An arginine on a loop of ribonuclease VapC, from Pseudomonadota, lent a positive charge to a largely helical binding site rich in alanine and leucine. This protein was the target for a 71-residue minibinder. Binding was never measured, and all structures and outcomes described here are computational predictions.

Target sequence: MRYLDTSILVAALTREPRTEDMQDWLARQDADSLRVSDWVLTEFSAALSMKVRMAILTPGERATVLGAFAALRESSLSTLPVSSMDYRTAAHFADAHTSGLRAGDALHLAIAYNHGLNLCSLDKTLVAAAEPLGVNATLL

Starting binder: GKTVIEQMAEAKTFDELIAIALEGAKDDPDVSAKVEVLNQLRINAKETGMNEQNAKDAIYMALLGIFKAAQ

Computed backbone of the complex, before any changes:
């Protein structure tokens, strides 16, 4: 079972250098094998707002992308709630000061850890931080 | 034989993508209804002048989800 961080979804649903790779990768995954979290929903919206501020997307295009993400979640992704235990585990991971781990990234690691999921990400720094913390992770 | 998902991955235009999805859904009323909602988004995108590639990328992912769930 795989936990997807936000980078995969942004790359798949908006035009980035890895868009075709991520669309193809997602097409090869088994039904019901993919998990996201409510934290991903927040980060995805924030990423799209940044793309609108940078004039990469228009507000109308953002609305279409948000609608498509909602449809994808409803049909093919399981969305995990973020628990108090996830936040506390993330704080513990963030105590590893040598990792340079951002709070939001620590939360992804905590959710994947607490659910026994393989974290999949395009972010090299996030994936590199996973191994010393005992979190299974795959760089795509 | 290519699957509907494989055909959609090869579509070069938004119109081609939706045509493939509508044909692929024709024998399943529930899937067909979901695809038609996305076809309405295509029509709105064309009427409002949205960038076709940006709209296609997003709609492809929604369609992918629908057809994978139906397998």
């Amino acid at each position: 079972m795989r936990y997807l961080d936000t980078s995969i979804l942004v790359a798949a649903l908006t035009r980035e250098p890895r868009t075709e790779d991520m669309q193809d990768w997602l097409a090869r995954q088994d039904a019901d094998s993919l998990r996201v979290s409510d934290w991903v929903l927040t980060e995805f919206s924030a990423a799209l707002s940044m793309k609108v501020r940078m004039a990469i997307l228009t507000p109308g295009e953002r609305a279409t992308v948000l609608g498509a993400f909602a449809a994808l979640r409803e049909s093919s992704l399981s969305t995990l709630p973020v628990s108090s235990m996830d936040y506390r585990t993330a704080a513990h991971f963030a105590d590893a000061h040598t990792s340079g781990l951002r709070a939001g990234d620590a939360l992804h690691l905590a959710i994947a850890y607490n659910h026994g999921l393989n974290l999949c990400s395009l972010d090299k720094t996030l994936v590199a931080a996973a191994e010393p913390l005992g979190v299974n992770a795959t760089l795509l | 034989g290519k699957t509907v998902i494989e055909q959609m991955a090869e579509a070069k235009t938004f119109d081609e993508l939706i045509a493939i999805a509508l044909e692929g859904a024709k024998d399943d009323p529930d899937v067909s209804a979901k695809v038609e909602v996305l076809n309405q988004l295509r029509i709105n995108a064309k009427e409002t002048g949205m960038n076709e590639q940006n709209a296609k990328d997003a709609i492809y992912m929604a369609l992918l989800g629908i057809f994978k769930a139906a397998q």

The starting binder met the target through helix 4 and the preceding loop. Each candidate carried one substitution and was compared with the incumbent, the best design up to that point.

G65→D yielded a binder predicted to grip the target less firmly than the starting design. The glycine, in helix 4, had hydrogen-bonded through its backbone to target S75 and S76. Aspartate also bonded to these serines and reached target L72, but binder M61, A62 and L64 lost contact with target A12, A68 and L26, respectively, suggesting that the added side chain displaced the helix.

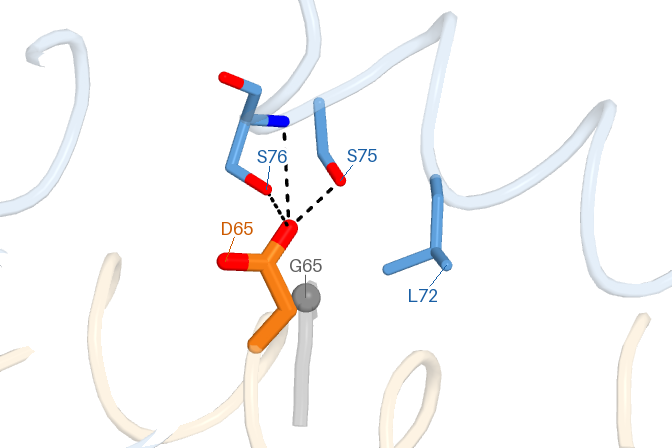
G65→D, with the old residue in gray, the new one in orange and target L72, S75 and S76 in blue. Each close-up shows one of several predicted models, with close polar atoms joined by dashes; the text goes by what most predictions agree on, which may be fewer bonds.

For predicted binding, M61→W was harmful. The helix 4 methionine had nestled among target A12, L13, Q23 and L26. Tryptophan gave up Q23 and extended to target L4, L9, L72 and L77, while binder G65 lost its bond to target S75. Despite its wider hydrophobic reach, the rigid ring may have seated the helix less well.

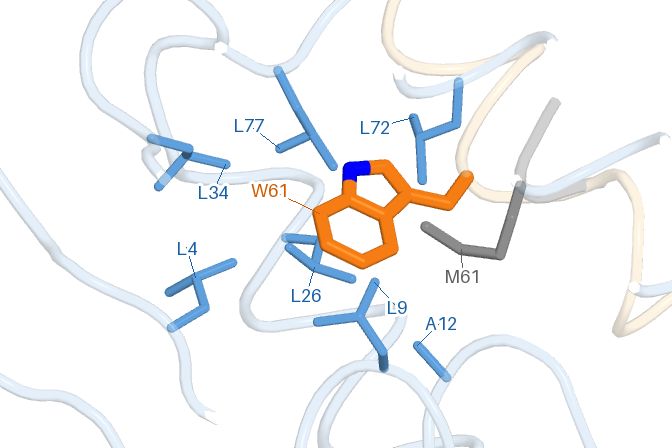
M61→W among target L4, L9, A12, L26, L34, L72 and L77.

In a word, the prediction for G65→A was worse. Alanine only grazed target L72, S75 and S76, without glycine's backbone hydrogen bonds. As with aspartate, binder M61 and L64 lost their respective contacts with target A12 and L26, so even a methyl group appeared to crowd this position.

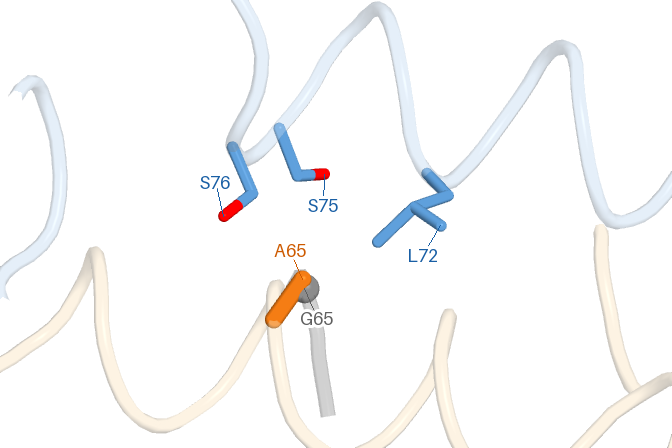
G65→A beside target L72, S75 and S76.

A62→G was expected to strengthen binding. The helix 4 alanine had rested against target A68, whereas glycine merely brushed A68, A71 and L72. Binder L38 and I59 gained contacts with target A71 and T64, respectively, perhaps because removing the methyl let the surfaces settle closer. This candidate became the incumbent.

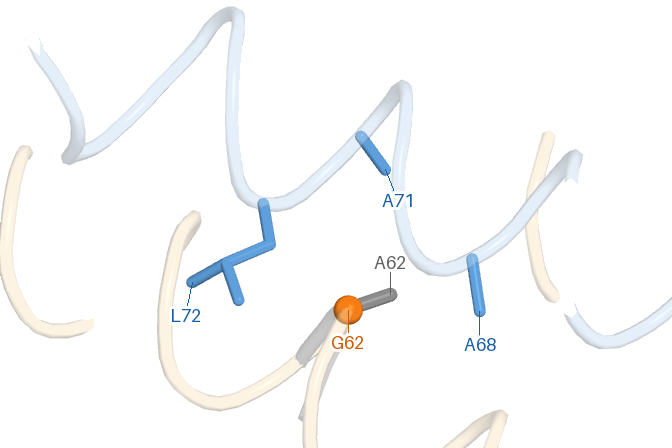
A62→G facing target A68, A71 and L72.

With K68→R, binding was expected to decrease relative to the new incumbent. The lysine, late in helix 4, had hydrogen-bonded to the backbone of target A27 and Q29. Arginine bonded instead to the backbone of target L26 and touched A31, apparently a poor exchange, and lysine was retained.

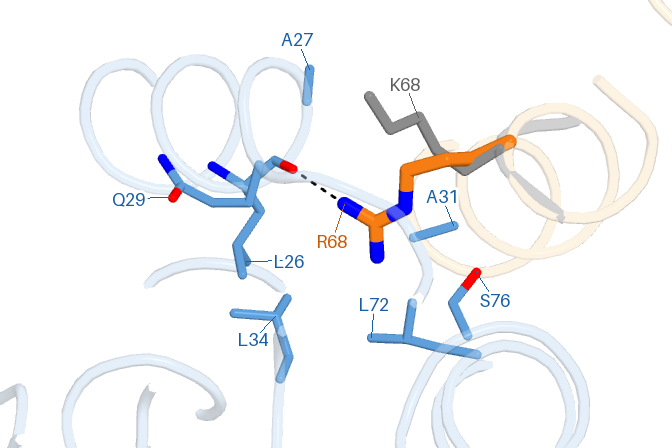
K68→R near target L26, A27, Q29 and A31.

The modelled interaction suffered with Q53→I. The glutamine, early in helix 4, had lain against target R15, which isoleucine scarcely reached. A flexible polar side chain probably suited this charged neighbor better than a branched hydrocarbon did.

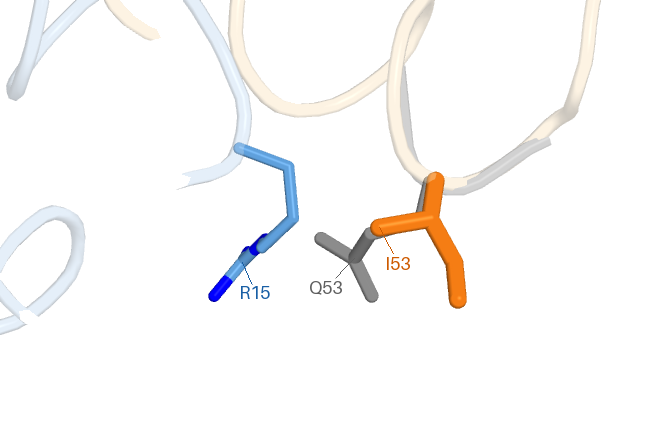
Q53→I next to target R15.

L64→V produced a binder with a looser predicted grip than the incumbent's. The helix 4 leucine had spanned target L26 and A27, but valine kept only A27. It was presumably too short to maintain the hydrophobic contact with L26.

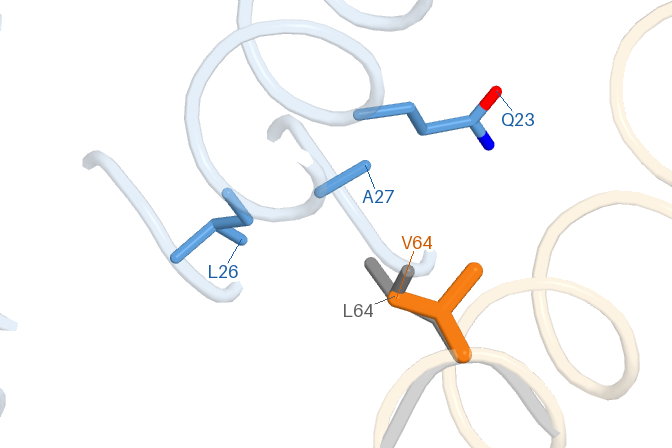
L64→V with target Q23, L26 and A27.

G62→V was very harmful to computed binding. Valine pressed against target A68 and A71, which glycine had only skimmed, but binder L38, L41 and I59 parted from target A71, G67 and T64, respectively. The order of glycine, then alanine, then valine suggested that bulk here propped the surfaces apart.

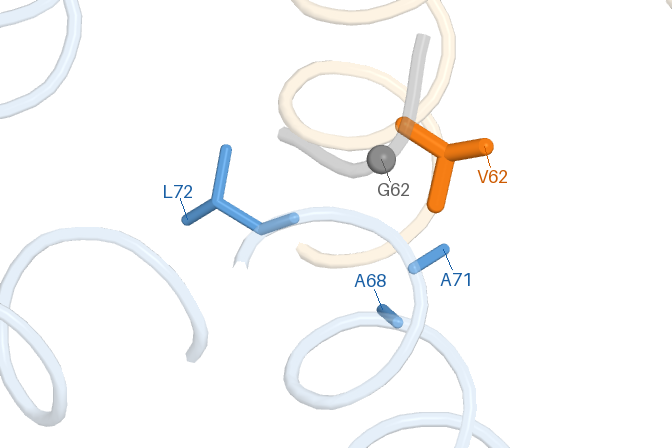
G62→V opposite target A68, A71 and L72.

The computed verdict on D57→G was worse. The helix 4 aspartate had formed a salt bridge with target R15 and a hydrogen bond with Q23, while glycine offered only a backbone bond to Q23. Binder N54 came against R15 but lost its bond to target E61, and binder Q53 left R15. Removal of the charge pair was a likely cause.

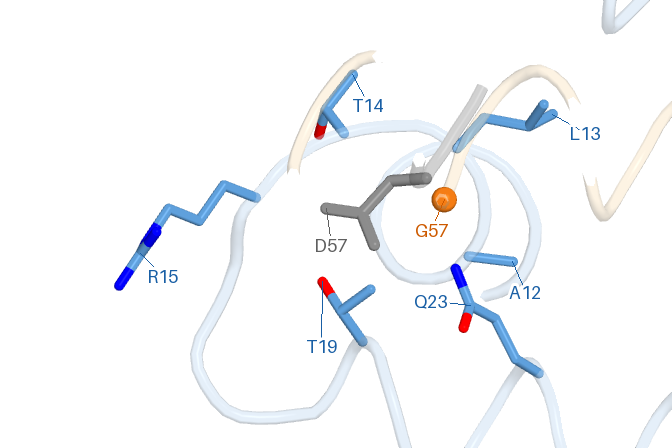
D57→G near target R15, T19 and Q23.

I66→L was predicted to weaken binding greatly. The helix 4 isoleucine had made a backbone hydrogen bond to target S75, with which leucine had only marginal contact. Binder L38 also lost target A71, while binder A45 gained target T64. The altered branching may have shifted how the binder's helices sat together.

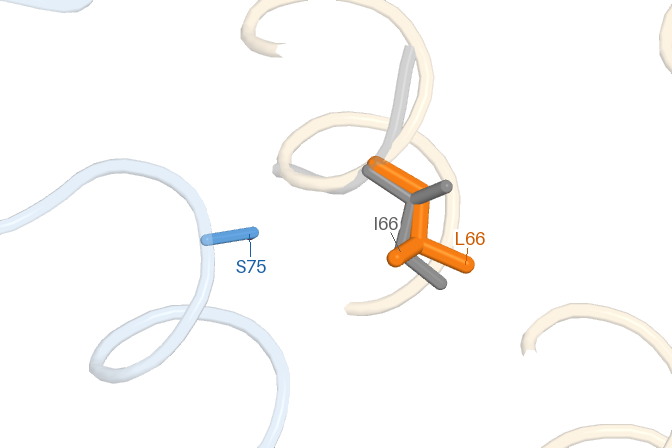
I66→L alongside target S75.

When G65→A was applied to the incumbent carrying G62, binding was expected to fall sharply. Alanine kept the backbone bond to target S76 and added contact with L72, but binder L38 and L64 separated from target A71 and L26, respectively. The methyl possibly obstructed the close approach that G62 had allowed.

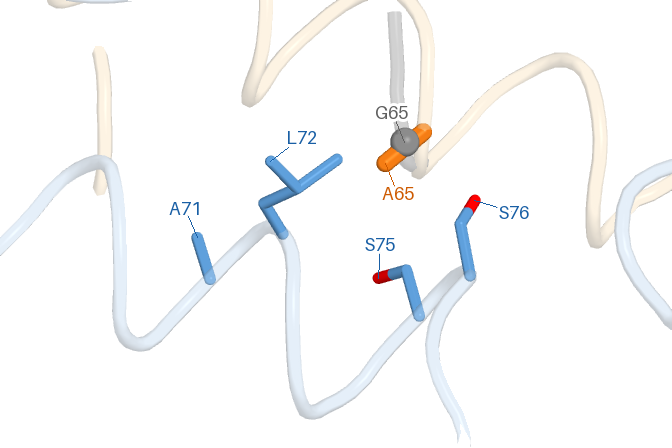
G65→A with target A71, L72, S75 and S76.

The predicted interaction benefited from M50→Q. In the loop before helix 4, methionine had leaned on target E61 and T64. Glutamine preserved the E61 contact and hydrogen-bonded to T64 and to the backbone of target G60, so its amide seemed a better match for this polar patch. The substitution joined A62→G in the incumbent.

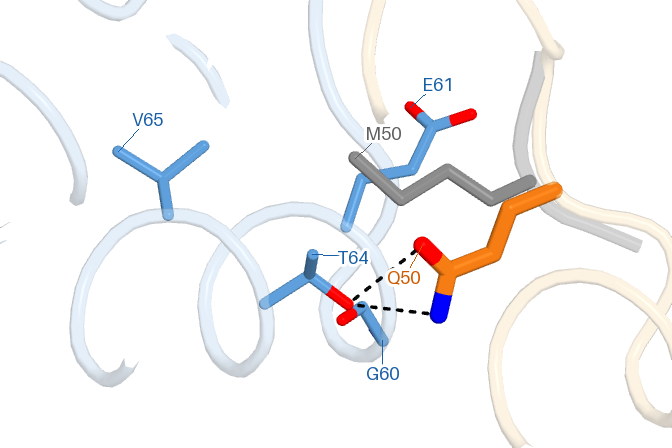
M50→Q beside target G60, E61, T64 and V65.

Y60→F gave a binder predicted to hold the target about as firmly as the incumbent did. Either ring lay against target Q23 from helix 4, implying that the hydroxyl contributed little. Tyrosine was kept.

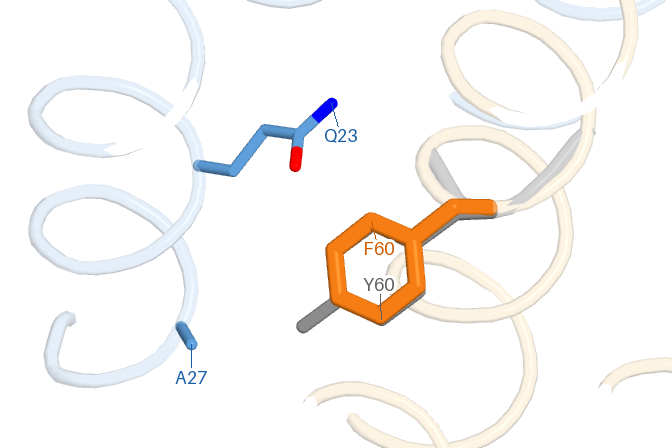
Y60→F near target Q23 and A27.

For modelled binding, L38→M was inconsequential. The helix 3 leucine had contacted target A71, and methionine added target A68, but binder G65 and I66 lost their backbone bonds to target S75. Gain and loss may have offset each other, and the incumbent stood.

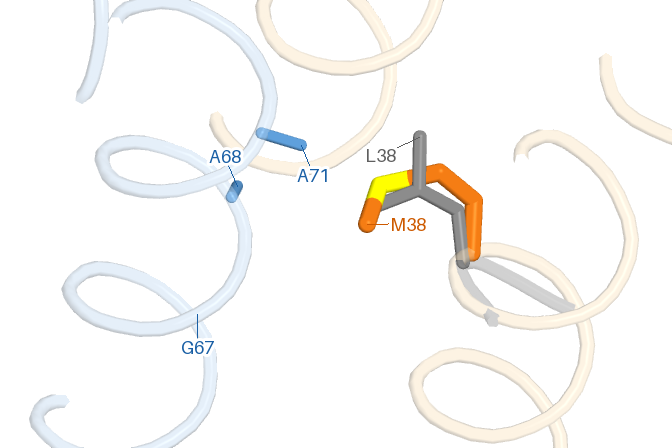
L38→M facing target G67, A68 and A71.

The prediction for I66→V was best summed up as neutral. Valine preserved the backbone bond to target S75. Unlike leucine, it shares isoleucine's branching at the β-carbon, which suggested that shape mattered more than size here. Isoleucine stayed.

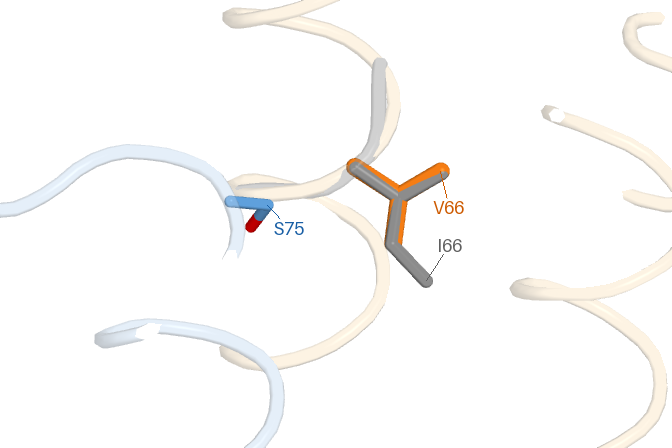
I66→V next to target S75.

L41→R was expected to leave binding essentially unchanged. Both side chains met target G67 from helix 3, the aliphatic stem of arginine plausibly standing in for leucine. The substitution was not carried forward.

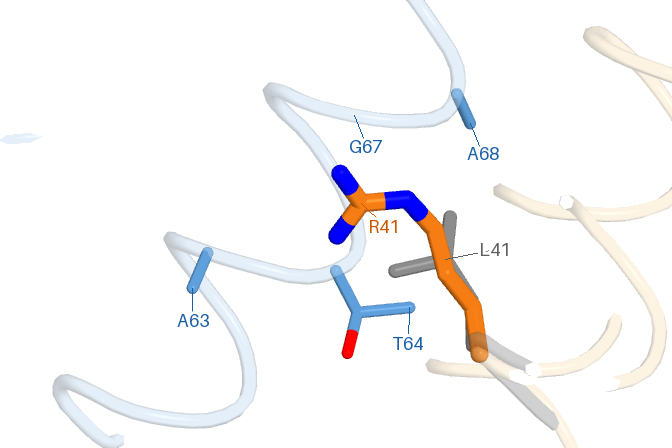
L41→R with target A63, T64, G67 and A68.

With F14→L, binding was expected to increase relative to the incumbent. Neither residue, in helix 2, made a lasting contact with the target, so the contacts did not explain the gain, although an effect on the binder's own packing was possible. This candidate became the incumbent.

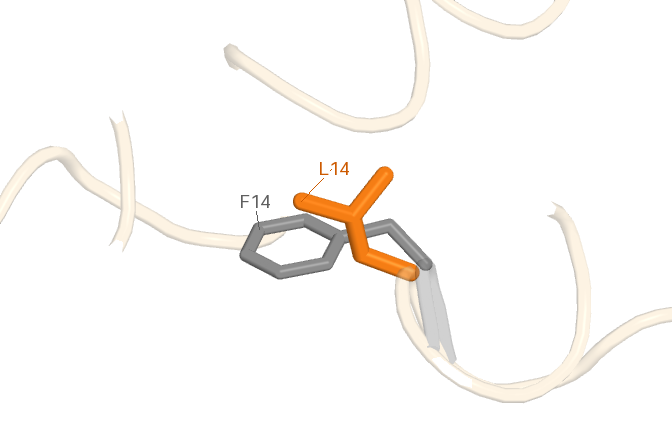
F14→L, with no target residue close enough to be drawn.

The computed interaction was largely unaffected by K68→N. Asparagine dropped lysine's bond to the backbone of target A27, kept the one to Q29 and touched target A31. A positive charge thus seemed dispensable here, though lysine remained in the incumbent.

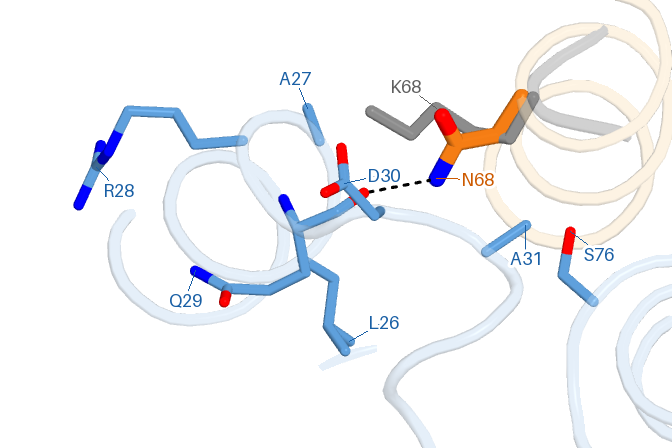
K68→N near target A27, R28, Q29, D30 and A31.

K68→R, made on the incumbent that now included Q50 and L14, yielded a binder predicted to grip about as firmly. Arginine lost the bond to target A27 but bonded to the backbone of L26, Q29 and D30 and contacted A31. Keeping the Q29 bond may explain why it escaped its earlier penalty. It was not adopted.

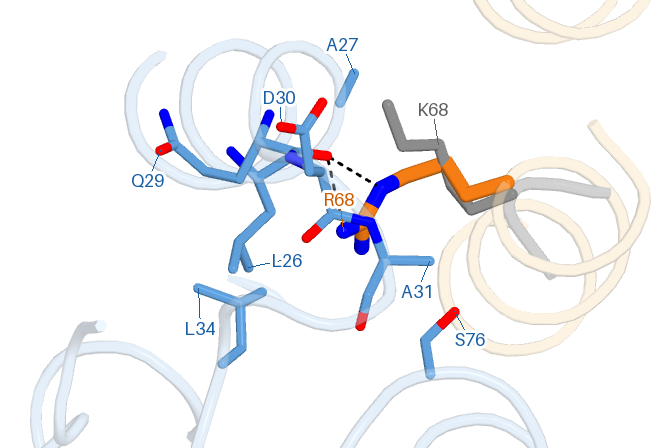
K68→R beside target L26, A27, Q29, D30 and A31.

The best design overall was F14→L + M50→Q + A62→G. It had a confidently modelled interface and was predicted to bind far better than the starting design.

Final binder: GKTVIEQMAEAKTLDELIAIALEGAKDDPDVSAKVEVLNQLRINAKETGQNEQNAKDAIYMGLLGIFKAAQ

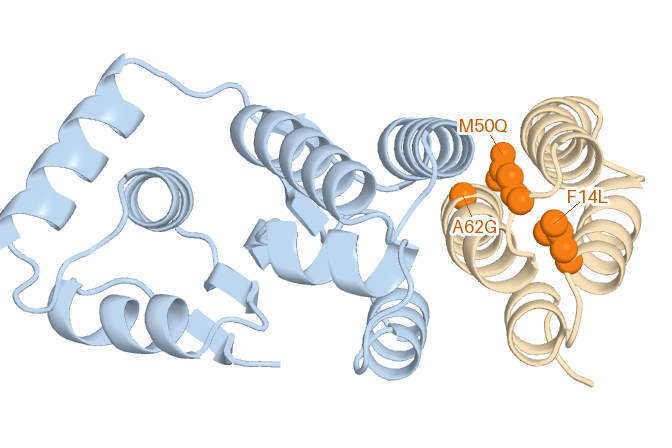
The final complex, with the target in pale blue, the binder in pale orange and the side chains that differ from the start as orange spheres.

Taken together, the predictions favored a binder whose helix 4 lay close against the target. Glycine was preferred at binder positions 62 and 65, opposite the target stretch from A68 to S76, where every larger residue examined cost contacts elsewhere. The hydrophobic patch around target L13 and L26 was better served by binder M61 and L64 than by a bulkier tryptophan or a shorter valine, respectively. Binder position 66 favored a β-branched side chain over leucine.

Around this center, the predictions favored polar partners: binder D57 and Q53 for target R15, binder Q50 for target G60 and T64, and a hydrogen-bond donor at binder position 68 that reached the backbone of target Q29. Binder positions 38, 41 and 60 tolerated the substitutions examined, and leucine was preferred to phenylalanine at position 14, away from the interface. The changes most to be avoided, given their large predicted losses, were valine at 62, leucine at 66 and, with G62 in place, alanine at 65.